Biochemist: The target is a ubiquinol-cytochrome c chaperone domain-containing protein from Hyphomicrobiales, possibly just one domain of it.

Target sequence: MIFGLFRKRNHNQIIVVRQYDVLTAMARQPVFYTDYDVPDTVMGRFELLSAVMILFFRRTRSSATSGQELAQEIIDAFFEDIDYSIRELGIGDNSVPKRMKKLAGMFYGRLESYAAAMDGNDRDALAAALRRNIYPTAGEEAPSMLGLADWMTMAETHLASVAEAEIATGSAILPQPGGIDKDVA

Starting nanobody: QVQLQESGGGLVQAGGSLRLTCALSERISSLGSLGWFRQPPGKEREFVASLLLRYDFAHYTDSVKGRFTISRDNAENTLYLQMNSLKTEDTAVYYCAASKFFGGFGEEDYDYWGQGTQVTVSS

Backbone model:
Amino acid sequence: MIFGLFRKRNHNQIIVVRQYDVLTAMARQPVFYTDYDVPDTVMGRFELLSAVMILFFRRTRSSATSGQELAQEIIDAFFEDIDYSIRELGIGDNSVPKRMKKLAGMFYGRLESYAAAMDGNDRDALAAALRRNIYPTAGEEAPSMLGLADWMTMAETHLASVAEAEIATGSAILPQPGGIDKDVA
Amino acid sequence: QVQLQESGGGLVQAGGSLRLTCALSERISSLGSLGWFRQPPGKEREFVASLLLRYDFAHYTDSVKGRFTISRDNAENTLYLQMNSLKTEDTAVYYCAASKFFGGFGEEDYDYWGQGTQVTVSS
Repeated sequence: MIFGLFRKRNHNQIIVVRQYDVLTAMARQPVFYTDYDVPDTVMGRFELLSAVMILFFRRTRSSATSGQELAQEIIDAFFEDIDYSIRELGIGDNSVPKRMKKLAGMFYGRLESYAAAMDGNDRDALAAALRRNIYPTAGEEAPSMLGLADWMTMAETHLASVAEAEIATGSAILPQPGGIDKDVA
Repeated sequence: QVQLQESGGGLVQAGGSLRLTCALSERISSLGSLGWFRQPPGKEREFVASLLLRYDFAHYTDSVKGRFTISRDNAENTLYLQMNSLKTEDTAVYYCAASKFFGGFGEEDYDYWGQGTQVTVSS
């Protein structure tokens, strides 16, 4: 029991890191910032990675216990990385629990609005939710965000086909974004 | 394995208040999230509120924000829903739910469910 639990914990940590690295590498691809209207700023990077994490979380909600545990640990790693980046910049935040509560609130709010749109298969609602979160102060000059909404919809469909074994081993990948004709956006 | 039991439902006049109670068979500290859902007459069960225990974060559906409060008492192993300024639209069977992990807004995010308690708001 002790050896099995200890070995399982170490194996899960490797799986968490592997899957998290895949998700963060997806969110770092330059095409999202050049063609998909995501701002190349700290907040724009947070918004895109949140959307990627939400897609993965939604895939794992019906998985076995190991997949749900993986998703929870990935979200925890995501919040820890954001909190570390805030401290690294010397922004001087309050307590760790207060920052974590704020990050959880931001993530949960995005989860609610994106999930509602995706569950309804509502492209325009998803684009509108992305627009409100990514461009909260731009008003009518904000990009439509239809390109990113379309990529998220394709990614959700792809993730639905990912086998449980790939989830369990931290091997789920997302589809590569293509370039977008900016005249259509 | 986790057993949940709601109580505190009943008939109340519009504008009134009720406090729902959910007793849990397992320590709240061993759980990841707690939630309240409701099923209005003739409708699907819908999300009301959730509490992410790891982050002490509560979230509410728009129609109940400012009127409902989710809370817990770890020592009594109890989840609450304080419902104020009740409207006839709040009439539903109310369910408490729990998950060992991060819970979202869907029923599939929660593993353990209570039997439900009827709340009826009369005009």

Where do they meet?

Structural biologist: On a helical surface running from the target's Phe57 to Glu112, which the nanobody grips with CDR2 and CDR3. All structures and binding effects here are computed, not measured. Numbering is sequential along each chain, not an antibody scheme.

Biochemist: The first candidate is F101L. What does the binder's Phe101 touch?

Structural biologist: It lies in CDR3, against the target's Thr65, Gln68 and Glu69. The substitution is predicted to be neutral, so the starting sequence remains the working design. Leucine loses Thr65 but keeps the other neighbors, which apparently suffices here.

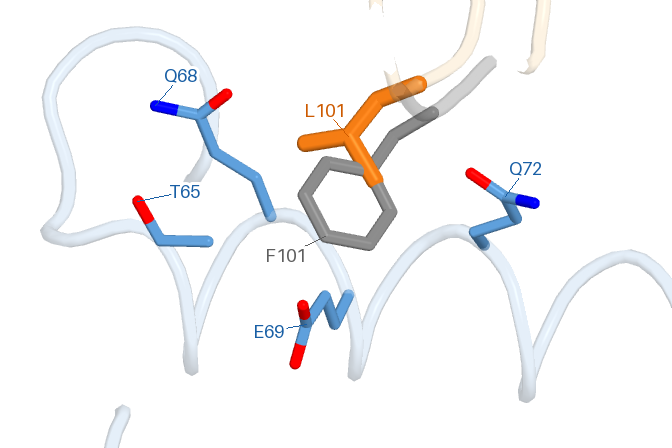
F101L beside target Thr65, Gln68, Glu69 and Gln72, with the old side chain gray, the new one orange and target residues blue. In every panel, a dashed line is a polar contact in that particular model; the text goes by what most predictions agree on, which may be fewer bonds.

Biochemist: What about R54N, in CDR2?

Structural biologist: The binder's Arg54 rests against target Gln72 and Asp76, forming a salt bridge with the latter. Asparagine is predicted to be deleterious and is dropped. Short and uncharged, it only grazes those residues, and the bridge from binder Asp56 to target Lys101 also disappears. Reach and positive charge probably both matter.

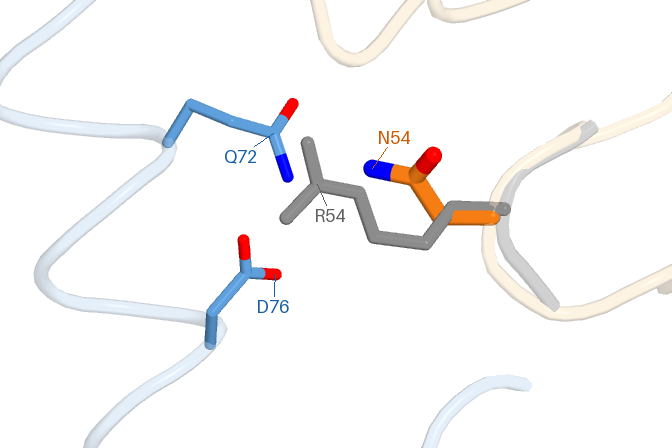
R54N with target Gln72 and Asp76.

Biochemist: And D56S, in the same loop?

Structural biologist: The binder's Asp56 holds target Lys101 through a salt bridge and a backbone hydrogen bond. Serine is predicted to be deleterious, so aspartate stays. No reliable binding geometry emerges, though losing the charge opposite the lysine is a plausible cause.

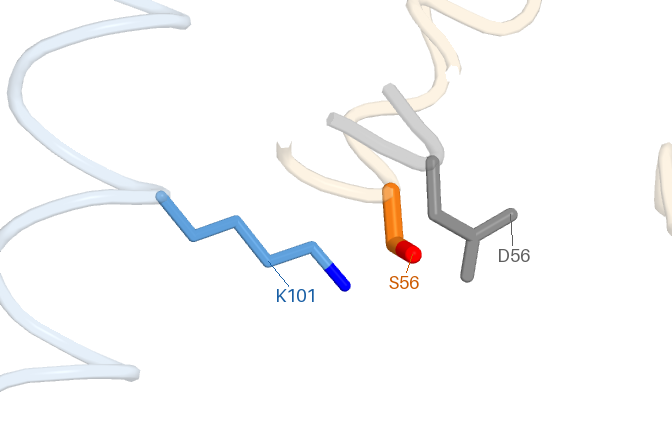
D56S with target Lys101.

Biochemist: How does F101I fare?

Structural biologist: It replaces the binder ring lying on target Thr65, Gln68 and Glu69. The change is predicted to be strongly deleterious and is discarded. The complex is too uncertain to read contacts from. Since leucine is tolerated, isoleucine's branching close to the backbone may suit this loop poorly.

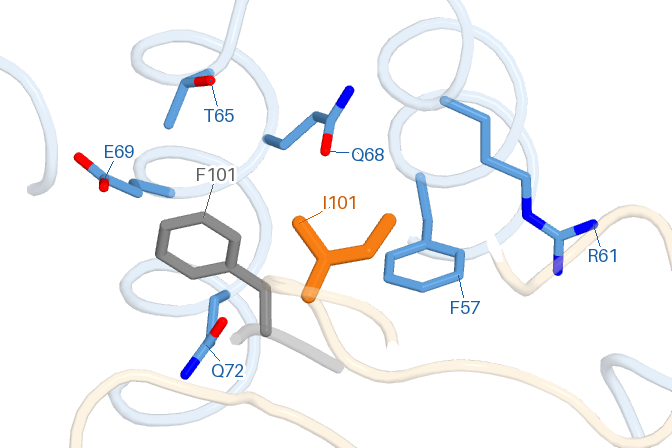
F101I with target Phe57, Arg61, Thr65, Gln68, Glu69 and Gln72.

Biochemist: Next comes F102H, in CDR3.

Structural biologist: The binder's Phe102 nestles among target Phe57, Gln72, Ile75, Phe107 and Tyr108, with a backbone hydrogen bond to Gln72. Histidine is predicted to be strongly beneficial and joins the working design.

It leaves the aromatic cluster to pack against and hydrogen-bond with target Gln72 and Asp76, while its backbone bonds to Arg61 as well as Gln72. Binder Arg54 also gains a salt bridge to target Glu80. The likely advantage is a ring that combines packing with polar bonds phenylalanine cannot make.

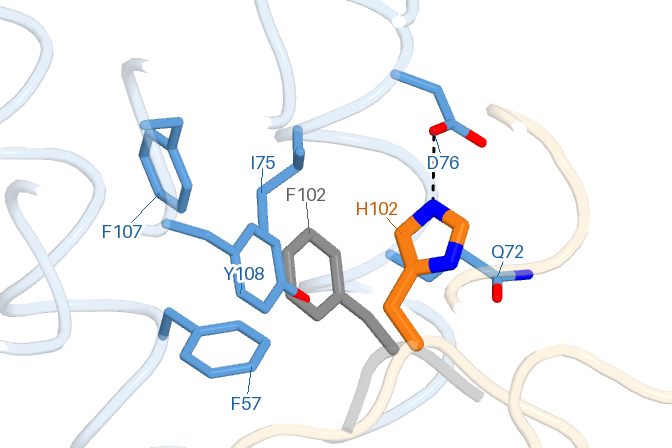
F102H with target Phe57, Gln72, Ile75, Asp76, Phe107 and Tyr108.

Biochemist: Then what does H102L do?

Structural biologist: It removes the binder ring that bonds to target Gln72 and Asp76. This is predicted to be deleterious, and histidine is retained. Leucine keeps the backbone bonds and touches target Phe57, Gln72 and Ile75, but the side-chain hydrogen bonds vanish, as does the bridge to Glu80. Hydrophobic packing seems an inadequate replacement.

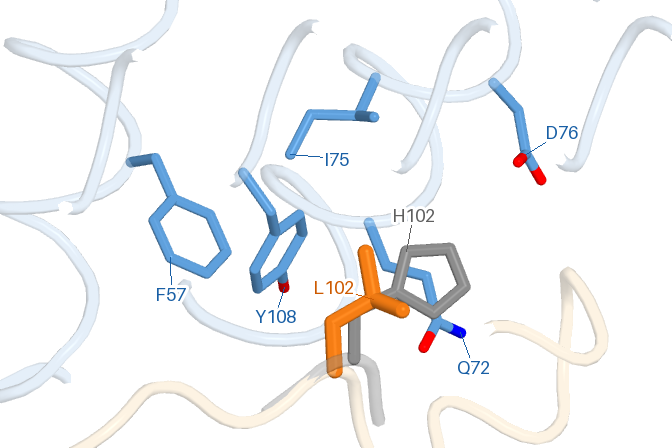
H102L with target Phe57, Gln72, Ile75, Asp76 and Tyr108.

Biochemist: And F101L, now alongside His102?

Structural biologist: Here the binder's Phe101 covers target Thr65, Gln68, Glu69 and Gln72. This time leucine is predicted to be strongly deleterious and is rejected. It again loses Thr65, but now binder His102 also stops packing on target Asp76, and binder Gly103 loses its backbone bond to target Tyr108. Phenylalanine may support the loop arrangement that histidine needs, so a substitution's effect can depend on its neighbors.

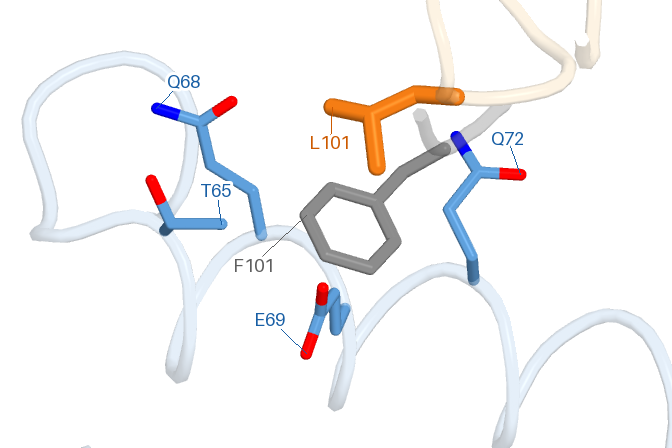
F101L with target Thr65, Gln68, Glu69 and Gln72.

Biochemist: Back in CDR2, what about Y55D?

Structural biologist: The binder's Tyr55 hydrogen-bonds to target Asp76 and lies against Phe79, Met100 and Ala104. Aspartate is predicted to be strongly deleterious, so tyrosine stays. There is no dependable model of the complex, but a small acid would presumably leave that hydrophobic patch uncovered and could repel Asp76.

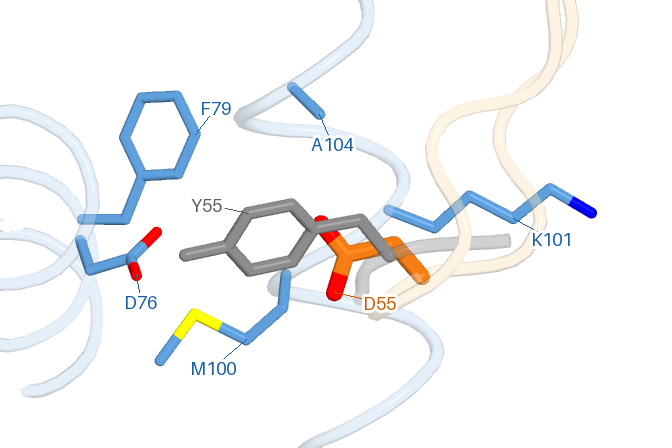
Y55D laid onto the earlier design's pose, with target Asp76, Phe79, Met100, Lys101 and Ala104.

Biochemist: And D56G?

Structural biologist: That removes the binder's acid opposite target Lys101. Glycine is predicted to be strongly deleterious and is not kept. It makes no consistent contact, the nanobody shifts, and binder Tyr55 loses hold of target Asp76 and Met100. Aspartate may help anchor the whole loop.

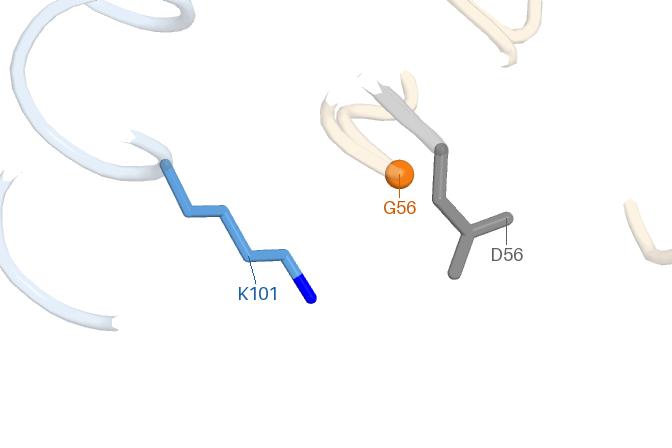
D56G with target Lys101.

Biochemist: What happens with H102S?

Structural biologist: The binder's histidine both packs on and bonds to target Gln72 and Asp76. Serine is predicted to be strongly deleterious, leaving the working design unchanged. Its placement on the target is unresolved. Although polar, it is probably too short to do the ring's job.

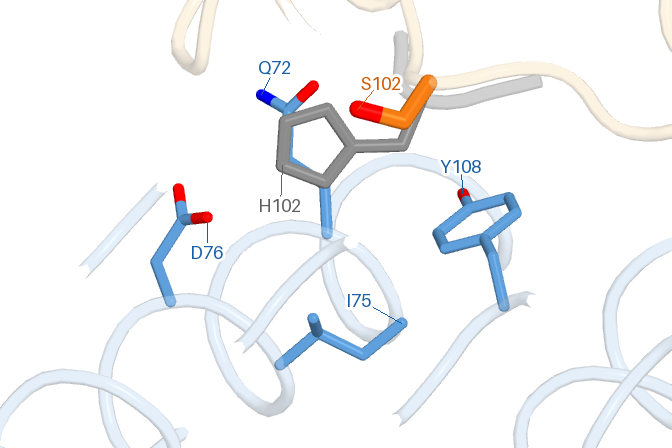
H102S laid onto the earlier design's pose, with target Gln72, Ile75, Asp76 and Tyr108.

Biochemist: How about F57Y, in the binder's CDR2?

Structural biologist: That phenylalanine lies over target Ala104, Gly105 and Tyr108. Tyrosine is predicted to be beneficial and is carried forward with His102. It touches the same residues, and no new hydrogen bond appears for its hydroxyl, so the contacts leave the gain unexplained.

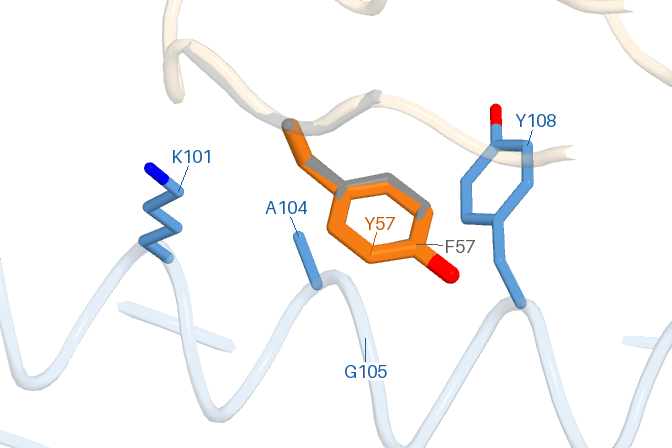
F57Y with target Lys101, Ala104, Gly105 and Tyr108.

Biochemist: And G103K, in CDR3?

Structural biologist: The binder's Gly103 makes a backbone hydrogen bond to target Tyr108. Lysine is predicted to be deleterious, so glycine remains. The bond is lost, and lysine lies against target Arg61 and Gln68 instead. Its bulk may distort the loop, and its charge is a poor match for arginine.

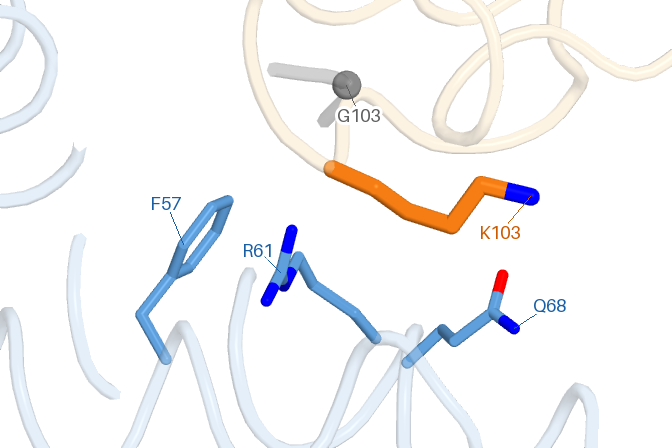
G103K with target Phe57, Arg61 and Gln68.

Biochemist: What about lysine next door, H102K?

Structural biologist: In the working design, binder His102 touches target Ile75 as well as bonding to Gln72 and Asp76. The substitution is predicted to be strongly deleterious and is set aside. Rather than pairing with Asp76, lysine turns toward target Arg61 and Gln68, bonding to Arg61's backbone. A flexible positive chain apparently cannot stand in for the compact ring.

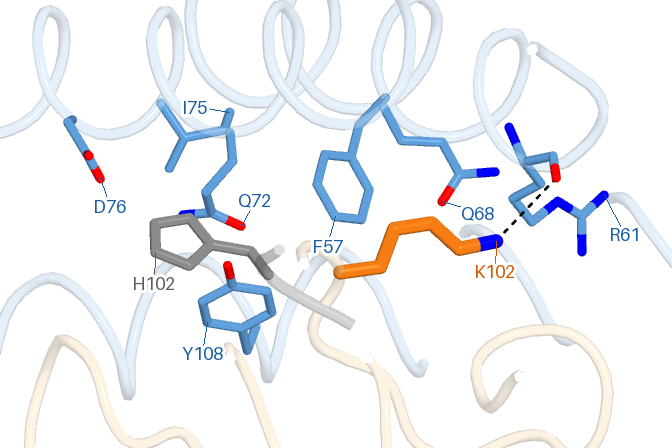
H102K with target Phe57, Arg61, Gln68, Gln72, Ile75, Asp76 and Tyr108.

Biochemist: How does F101H compare?

Structural biologist: It changes the binder ring spanning target Thr65, Gln68, Glu69 and Gln72. Histidine here is predicted to be strongly deleterious and is not adopted. It sits on target Gln72 and Glu73, while binder Arg54 and Tyr55 lose their bonds to Asp76. The smaller, polar ring seems to seat differently, unsettling CDR2 as well.

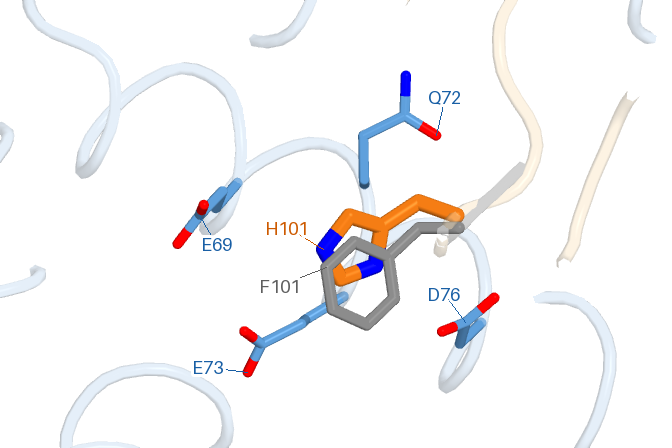
F101H with the old binder laid onto the new pose, showing target Glu69, Gln72, Glu73 and Asp76.

Biochemist: And F101R?

Structural biologist: The same binder phenylalanine, spread from target Thr65 to Gln72, gives way to a charged chain. Arginine is predicted to be strongly deleterious, so phenylalanine stays. It engages only target Gln68, with a hydrogen bond but no bridge to Glu69, and binder His102 loses its backbone bond to Arg61. Broad packing appears to count for more than the new bond.

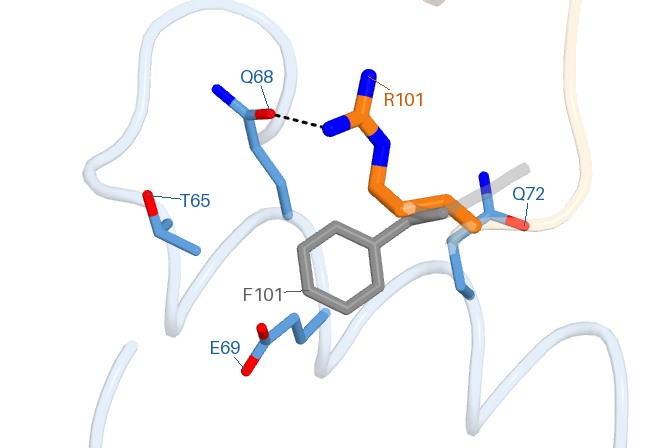
F101R with target Thr65, Gln68, Glu69 and Gln72.

Biochemist: What does D56Y do?

Structural biologist: It puts a large ring where the binder's aspartate pairs with target Lys101. That is predicted to be strongly deleterious and is dropped. No trustworthy arrangement emerges, but tyrosine, like serine and glycine, lacks the negative charge this position seems to need.

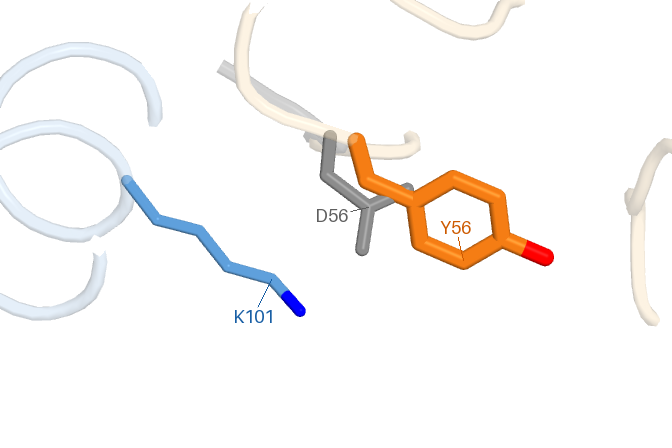
D56Y laid onto the earlier design's pose, with target Lys101.

Biochemist: And H102L, with the binder's Tyr57 in place?

Structural biologist: Histidine's side chain still bonds to target Gln72 and Asp76 and touches Ile75. In this background leucine is predicted to be strongly deleterious and is rejected. It again packs on target Phe57, Gln72 and Ile75 without side-chain hydrogen bonds. Binder Asp56 also loses its bridge to target Lys101, which may explain the steeper cost.

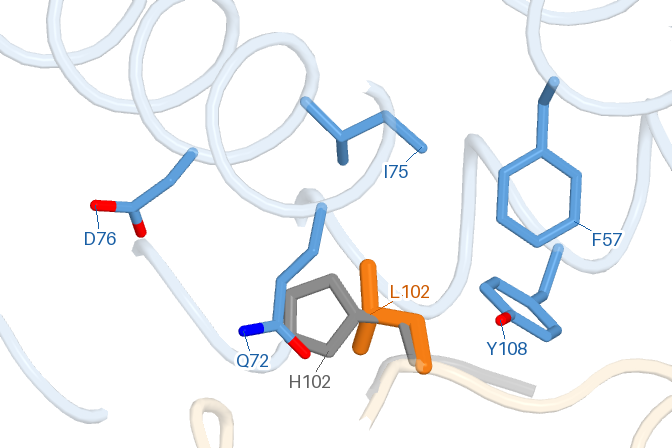
H102L with target Phe57, Gln72, Ile75, Asp76 and Tyr108.

Biochemist: Which design comes out best overall?

Structural biologist: The one carrying F102H and F57Y. It is predicted to bind far better than the start, with a confidently modelled interface.

Final nanobody: QVQLQESGGGLVQAGGSLRLTCALSERISSLGSLGWFRQPPGKEREFVASLLLRYDYAHYTDSVKGRFTISRDNAENTLYLQMNSLKTEDTAVYYCAASKFHGGFGEEDYDYWGQGTQVTVSS

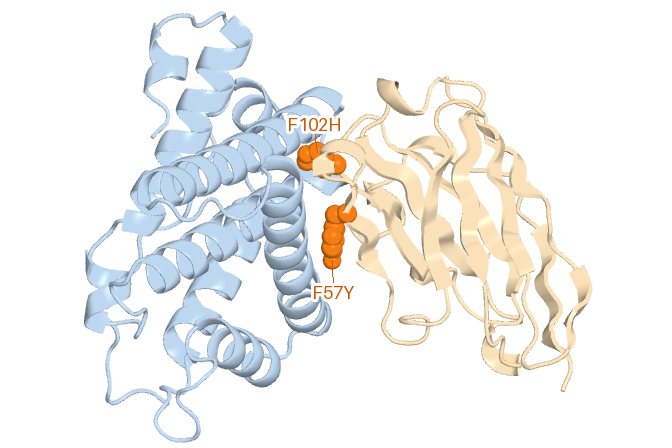
The final complex, with the target pale blue, the binder pale orange and side chains that differ from the start as orange spheres.

Biochemist: So what does this target want from a binder?

Structural biologist: In CDR3, the predictions favor phenylalanine at 101 across the target's Thr65 to Gln72 surface, histidine at 102 bonding to target Gln72 and Asp76, and glycine at 103 with its backbone bonded to target Tyr108.

In CDR2, they favor arginine at 54 for the target's Asp76 and Glu80, tyrosine at 55 to bond with Asp76 and cover the hydrophobic patch around Phe79, aspartate at 56 for Lys101, and tyrosine at 57 over Ala104, Gly105 and Tyr108. Binder Leu52, His59, Phe105 and Asp109 also make contacts, but no candidate tests them.

The predictions argue against removing the charges at binder positions 54 and 56, putting a small acid at 55, or placing lysine at 103. They also disfavor greasy, tiny or long charged replacements for His102 and, with that histidine present, every tested replacement for Phe101.